# Shaping a minibinder against bacteriohemerythrin

Our target is bacteriohemerythrin from Gammaproteobacteria: MEDGEKKDYIDAILEELISCTVWHFRHEERLMLKYAYDGYSEHRKEHEELIESIKALQQERKKEGISVTQDDIEFLEHWLTGHILGADMDLGAYLSEVM

We start from this 85-residue minibinder: SLSELVALVYAFLARGLLEAFREFARAFREGPDDPEKIAEAAREFFEVLRASRVLHRILERLPDSDDSEEVRAFYEFFVERLRRQ

Structure prediction before any mutation:
Amino acid sequence: MEDGEKKDYIDAILEELISCTVWHFRHEERLMLKYAYDGYSEHRKEHEELIESIKALQQERKKEGISVTQDDIEFLEHWLTGHILGADMDLGAYLSEVM
Amino acid sequence: SLSELVALVYAFLARGLLEAFREFARAFREGPDDPEKIAEAAREFFEVLRASRVLHRILERLPDSDDSEEVRAFYEFFVERLRRQ
């Protein structure tokens, strides 16, 4: 696989990975609304913050003509760690109480 | 209890998603131009996301049906999957 094709393929994998993560966020948000989760606004705010950060990051890399960087991936890993171990675990605890 | 089982299943899903993304990040760090290795790691992440759809559908039905057996089956599926990691 040529270098340009490798870059395009990796970029496509990342773009799909991000899209699927947004799907997951929307599923969580529907569940939060169904069960009247009082943390909905704060949890959704974290989702929107990540989505906005990813869009800005992708726009900057497009302007630079490069693919995502190691620093970009480390940002996503750090953010996901905090969100999942915090907000998602809080949601899970709430669901177990109301179900 | 069903409440405890739901909490465990959601915790396993959440941790599984994080672990799968960490595998993707590692593959990207170790070989940023090795697309087959990166794709393999990403596939794990997609599998966890697919499983999350099943869980969310079950959770959306719980007030209206007896889904305790479905929740237990999903729990056993996730526990076995994590042991293989």

The site is a largely helical face of the target, with hydrophobic residues such as Leu17, Leu80 and Leu95 among polar ones such as His24 and Glu77. The binder meets it mainly through its first two helices. Every structure and binding effect here is computed, not measured. Each trial modifies the best design so far, our baseline, and is compared with it.

## 1. Y10E

We begin with Y10E, which is expected to hurt. Tyr10, on the binder's first helix, lies against the target's Asp88, Leu91, Gly92 and Leu95 and hydrogen-bonds to Glu28. With glutamate, the model cannot place the binder reliably. A negative charge probably suits neither the leucines nor the nearby acids. Tyrosine stays.

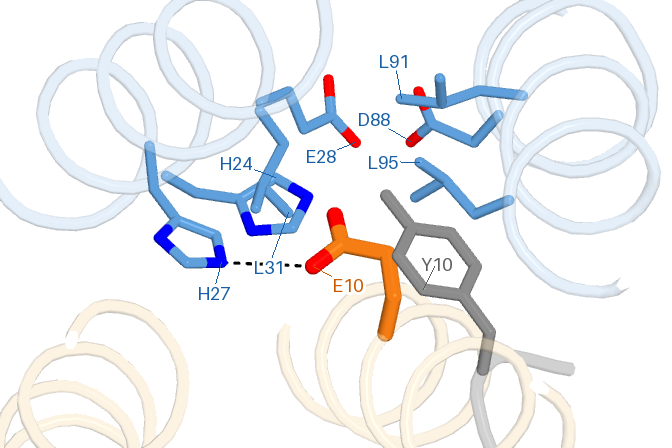
Y10E, with the old side chain in gray, the new in orange, and target residues including Glu28, Asp88 and Leu91 in blue. Throughout, dashed lines are the polar contacts of just the one model drawn; the text counts only contacts that most of the models share.

## 2. R53D

R53D makes binding more likely, by the model. On the second helix, Arg53 rests against the target's Trp23 and His27. Aspartate gives up Trp23, keeps His27 and hydrogen-bonds to His24. A short hydrogen-bond acceptor may suit these histidines better than a long cation. This becomes our baseline.

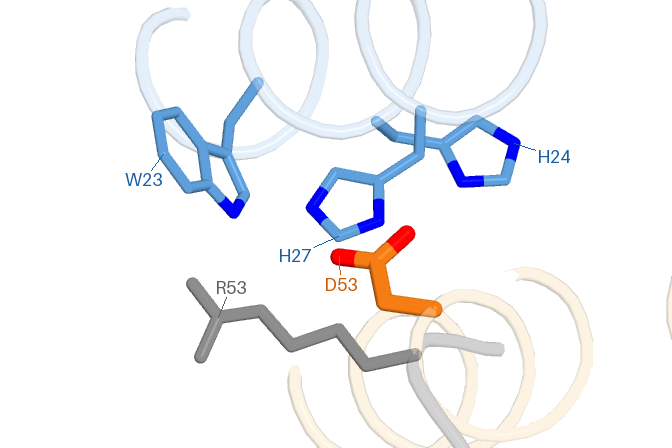
R53D beside the target's Trp23, His24 and His27.

## 3. P35L

Next comes P35L, predicted to be harmless. Pro35, early in the second helix, touches the target's Lys6 and Tyr9. Leucine also reaches Met1 and Ile10, but the added contact brings no evident benefit, so proline stays.

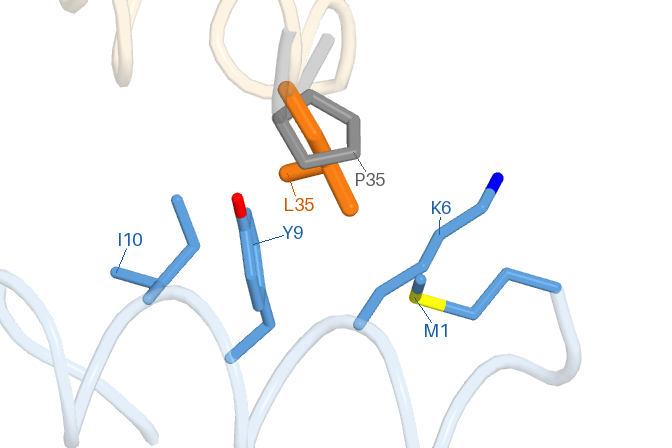
P35L with the target's Met1, Lys6, Tyr9 and Ile10.

## 4. A11L and L18H

Together, A11L and L18H are predicted to be very harmful. Leu11 leans further into the target's Met89 than alanine does. His18 hydrogen-bonds to the target's Thr81 but loses leucine's contact with Leu85. Elsewhere, the binder's Ser52 replaces Asp53 as partner to the target's His24. A polar ring on a greasy patch is a plausible culprit, though neither substitution is tested alone. We keep neither.

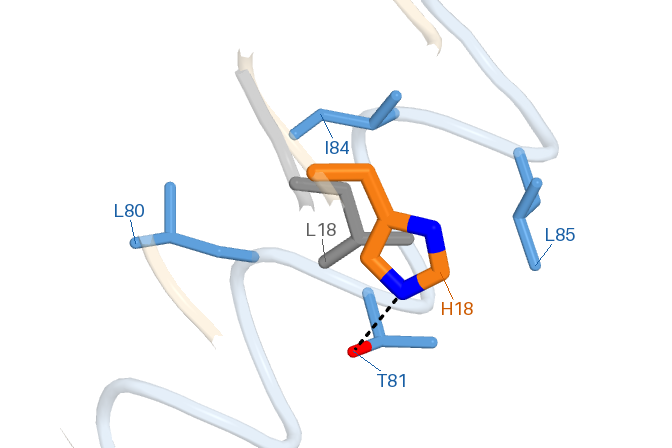
L18H among the target's Leu80, Thr81, Ile84 and Leu85.

## 5. A7G and Y10W

The pair A7G and Y10W is expected to help. Position 7 only grazes the target's Ser96 either way. Trp10 retains tyrosine's contacts with the target's Leu91, Gly92 and Leu95, adds Leu31, and hydrogen-bonds to the backbone of Asp88. The larger ring may fill this patch better, but we cannot separate its effect from the glycine's. Both enter the baseline.

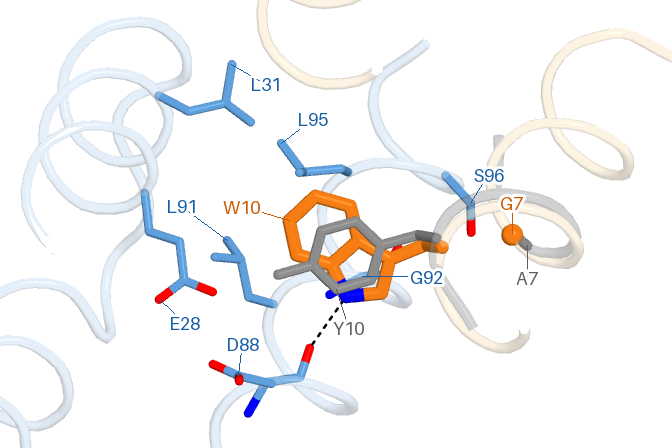
Y10W and A7G, with target residues including Leu31, Asp88, Leu95 and Ser96.

## 6. I38L

With I38L, the model finds binding about as likely as before. On the second helix, Ile38 touches the target's Ile10 and Ile13, while leucine keeps only Ile10. A salt bridge from binder Arg29 to target Glu77 appears and might compensate. The baseline stands.

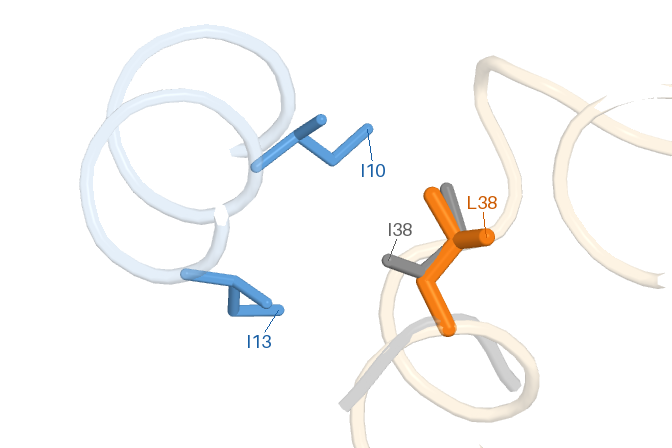
I38L against the target's Ile10 and Ile13.

## 7. F21E and R29K

Combining F21E with R29K leaves the design far less likely to bind, by the model. In the baseline's first helix, Phe21 nestles against the target's Leu76, Glu77 and Leu80, while Arg29 merely brushes Gln70. The variant has no trustworthy placement. Putting an acid among leucines and beside Glu77 seems the likelier cause, since lysine is a conservative replacement. Both are dropped.

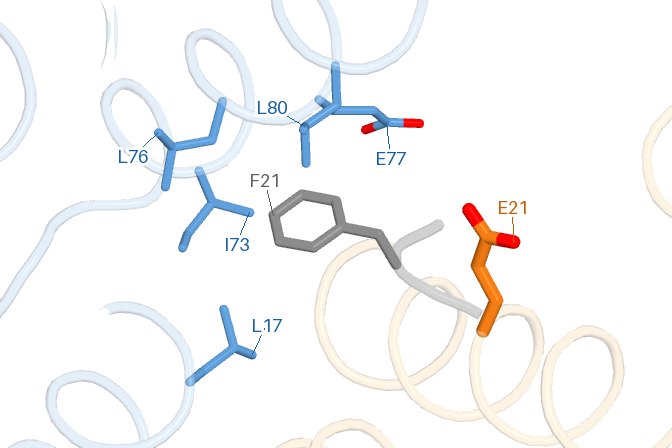
F21E laid onto the earlier design's pose, near the target's Leu76, Glu77 and Leu80.

## 8. S3G and L18I

S3G with L18I is predicted to be helpful. Ser3 skims the target's Ser96 and Met99, whereas Gly3 hydrogen-bonds to Ser96 through its backbone. Ile18 stays on the target's Thr81, Ile84 and Leu85 but leaves Leu80, and binder Ala14, Arg15 and Arg22 also shed contacts. These changes do not clearly explain the gain or tell us which substitution supplies it. We carry both forward.

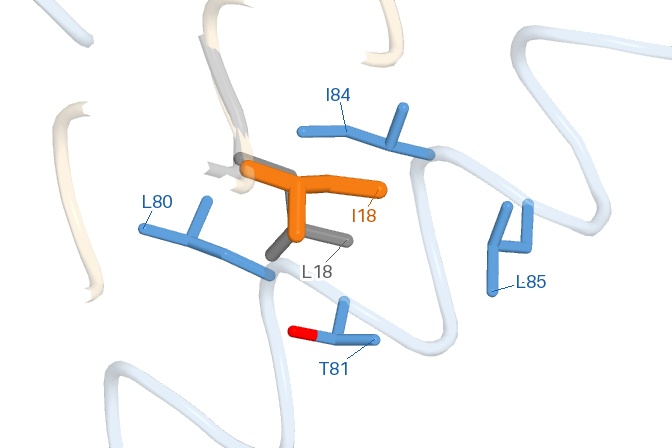
L18I with the target's Leu80, Thr81, Ile84 and Leu85.

## 9. E60Y

We turn to E60Y, which is expected to make little difference. Late in the second helix, Glu60 forms a salt bridge with the target's Arg30. Tyrosine instead lies along Arg30, Leu31 and Lys34, apparently an even trade. Glutamate remains.

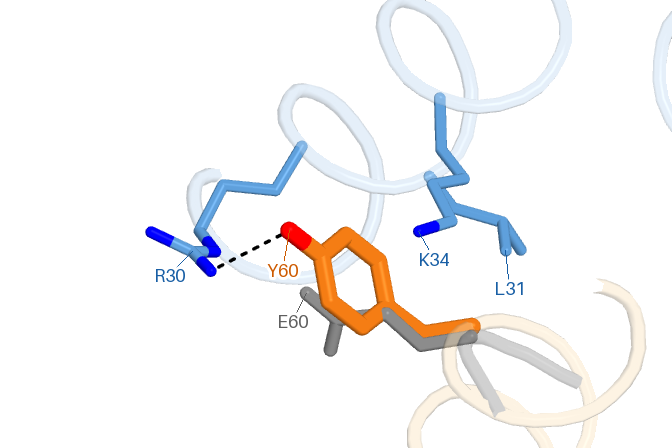
E60Y near the target's Arg30, Leu31 and Lys34.

## 10. R22S and P35L

R22S and P35L together are predicted to be neutral. Ser22 replaces arginine's salt bridge to the target's Glu77 with a hydrogen bond, and Leu35 again extends to the target's Met1 and Ile10. That salt bridge looks dispensable, but the baseline is unchanged.

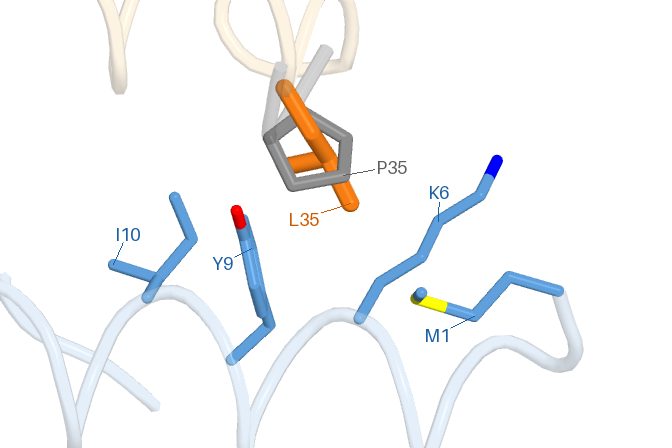
P35L beside the target's Met1, Lys6, Tyr9 and Ile10.

## 11. F21I and E60Q

By the model, F21I plus E60Q is about as likely to bind as the baseline. Ile21 keeps the target's Glu77 and Leu80 but loses Leu17 and Leu76. Gln60 exchanges the Arg30 salt bridge for a backbone hydrogen bond with the target's Lys34. This suggests that a smaller hydrophobic side chain can serve at position 21. Neither is adopted.

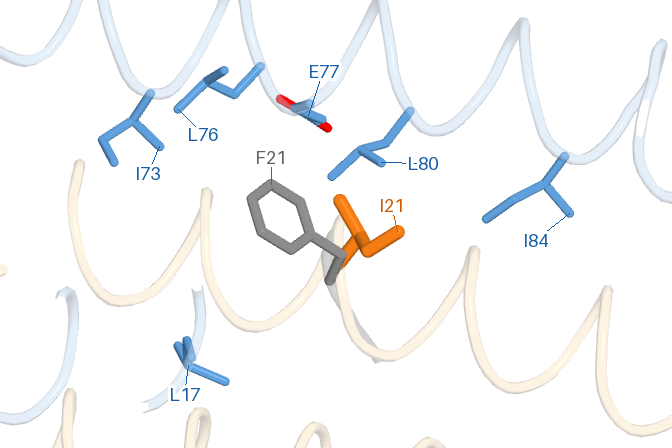
F21I with target residues including Leu17, Leu76, Glu77 and Leu80.

## 12. E4R

The charge reversal E4R is expected neither to help nor to hurt. Near the binder's N-terminus, both side chains hardly reach the target's Ser96, so charge probably matters little here. We retain glutamate.

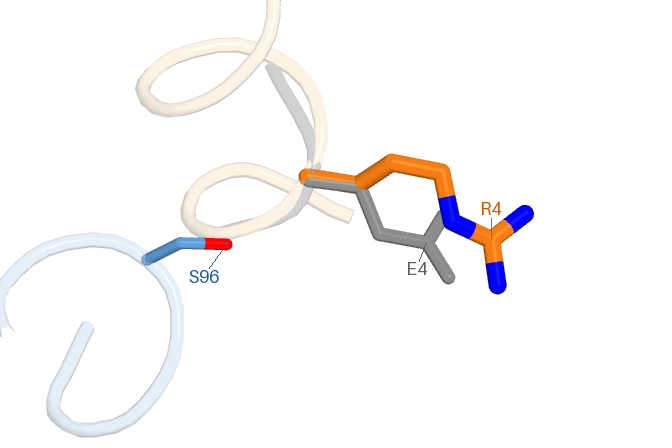
E4R near the target's Ser96.

## 13. R29I

R29I is predicted to be harmless. Arg29, late in the first helix, touches the target's Gln70, and isoleucine adds Glu74. A hydrophobic side chain presumably gains little from such polar neighbors. Arginine stays.

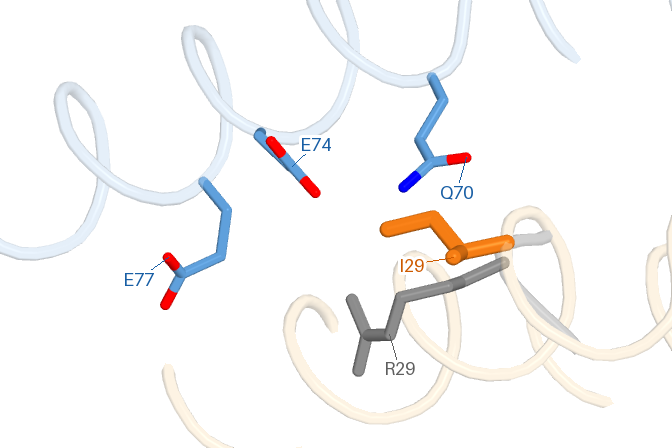
R29I with the target's Gln70, Glu74 and Glu77.

## 14. E4L

For E4L, the model sees essentially no change in the chance of binding. Leucine, like glutamate and arginine, only skirts the target's Ser96, as we would expect at the interface's margin. The baseline holds.

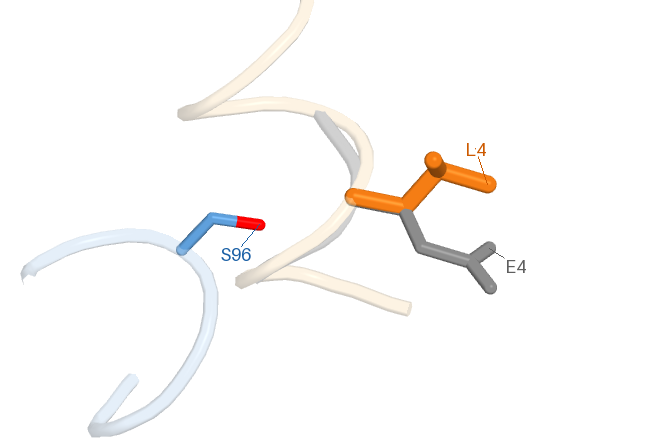
E4L beside the target's Ser96.

## 15. F45G and L49T

F45G combined with L49T is expected to hurt badly. In the middle of the second helix, Phe45 covers the target's Leu17, and Leu49 spans Cys20 and His24. Glycine makes no lasting contact, and threonine keeps only Cys20. Lost hydrophobic packing is a likely reason, and both residues may also weaken the helix. Their shares are unknown, and we discard both.

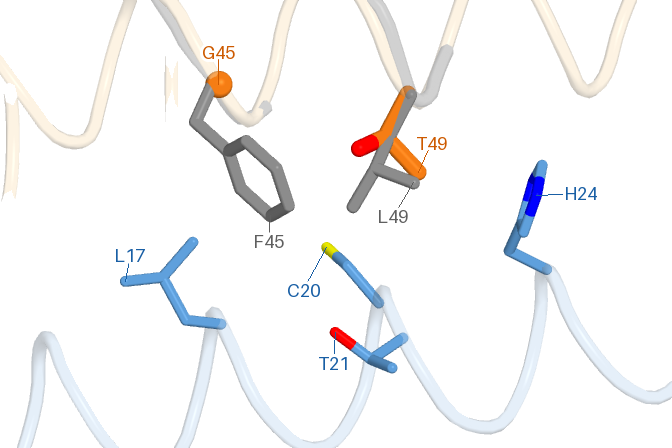
L49T and F45G facing the target's Leu17, Cys20, Thr21 and His24.

## 16. L49I

L49I is predicted to be neutral. Isoleucine preserves leucine's contacts with the target's Cys20 and His24, suggesting that either hydrophobic shape fits. We stay with leucine.

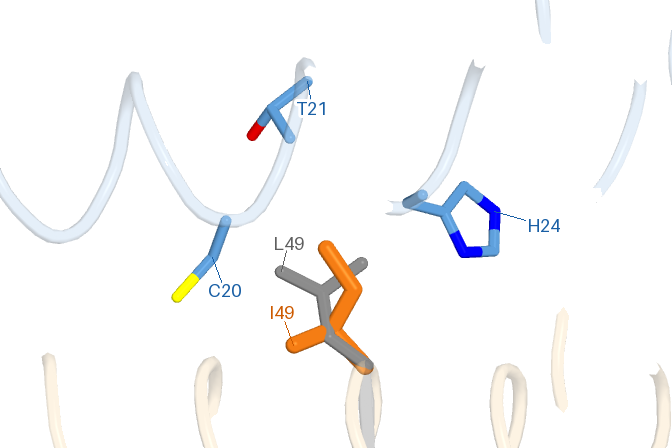
L49I against the target's Cys20, Thr21 and His24.

## 17. F21D and E60D

With F21D and E60D, binding becomes much less likely, by the model. Phe21's contacts with the target's Leu17, Leu76, Glu77 and Leu80 vanish, as does Glu60's salt bridge to Arg30. Neither aspartate finds a lasting partner, and the binder settles differently. Since position 60 tolerates losing that bridge in other trials, suspicion falls on the acid at 21. Neither is kept.

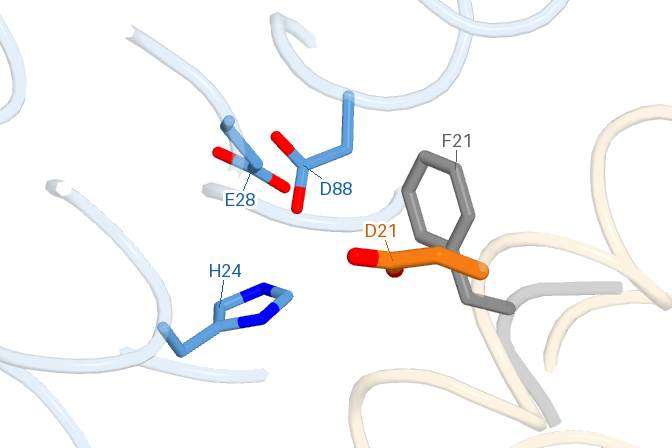
F21D, with the old binder laid onto the new pose, near the target's His24, Glu28 and Asp88.

## 18. R57Q and L62F

The pairing of R57Q and L62F is expected to have little effect. Gln57 loosens arginine's contact with the target's His27. In the loop after the second helix, Phe62 engages the target's Met99 more closely than leucine and makes a backbone hydrogen bond with Lys34. Gain and loss may cancel, and the baseline stands.

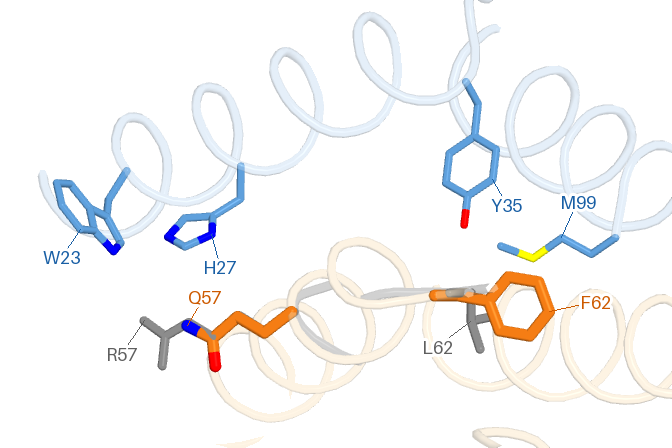
L62F and R57Q with the target's Trp23, His27, Tyr35 and Met99.

## What this target wants

The best design comes from trial 8 and carries S3G, A7G, Y10W, L18I and R53D. By the model, it is far more likely to bind than the start, and its interface is predicted with confidence.

Here is its sequence: SLGELVGLVWAFLARGLIEAFREFARAFREGPDDPEKIAEAAREFFEVLRASDVLHRILERLPDSDDSEEVRAFYEFFVERLRRQ

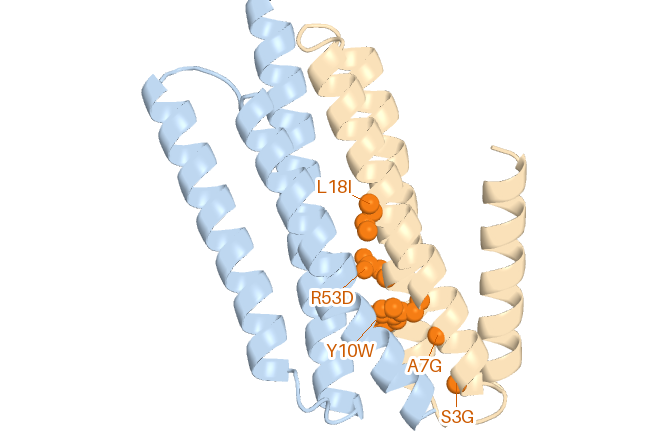
The final complex, with the target in pale blue, the binder in pale orange and side chains that differ from the start as orange spheres.

The predictions favor hydrophobic contact along both helices. On the first, they favor a large aromatic at binder position 10, over the target's Leu91 and Leu95, an aliphatic residue at 18, against Ile84 and Leu85, and phenylalanine or isoleucine at 21, against Leu80. On the second, they favor keeping Phe45 over the target's Leu17, leucine or isoleucine at 49 beside Cys20, and aspartate at 53 by His24, the one gain isolated to a single substitution.

Binder positions 4, 22, 29, 35, 38, 57, 60 and 62 appear more forgiving, and extra contacts there bring no predicted advantage. The predictions argue against glutamate at 10 and, on evidence from paired substitutions, against acids at 21, histidine at 18 alongside leucine at 11, and stripping hydrophobic bulk from 45 and 49.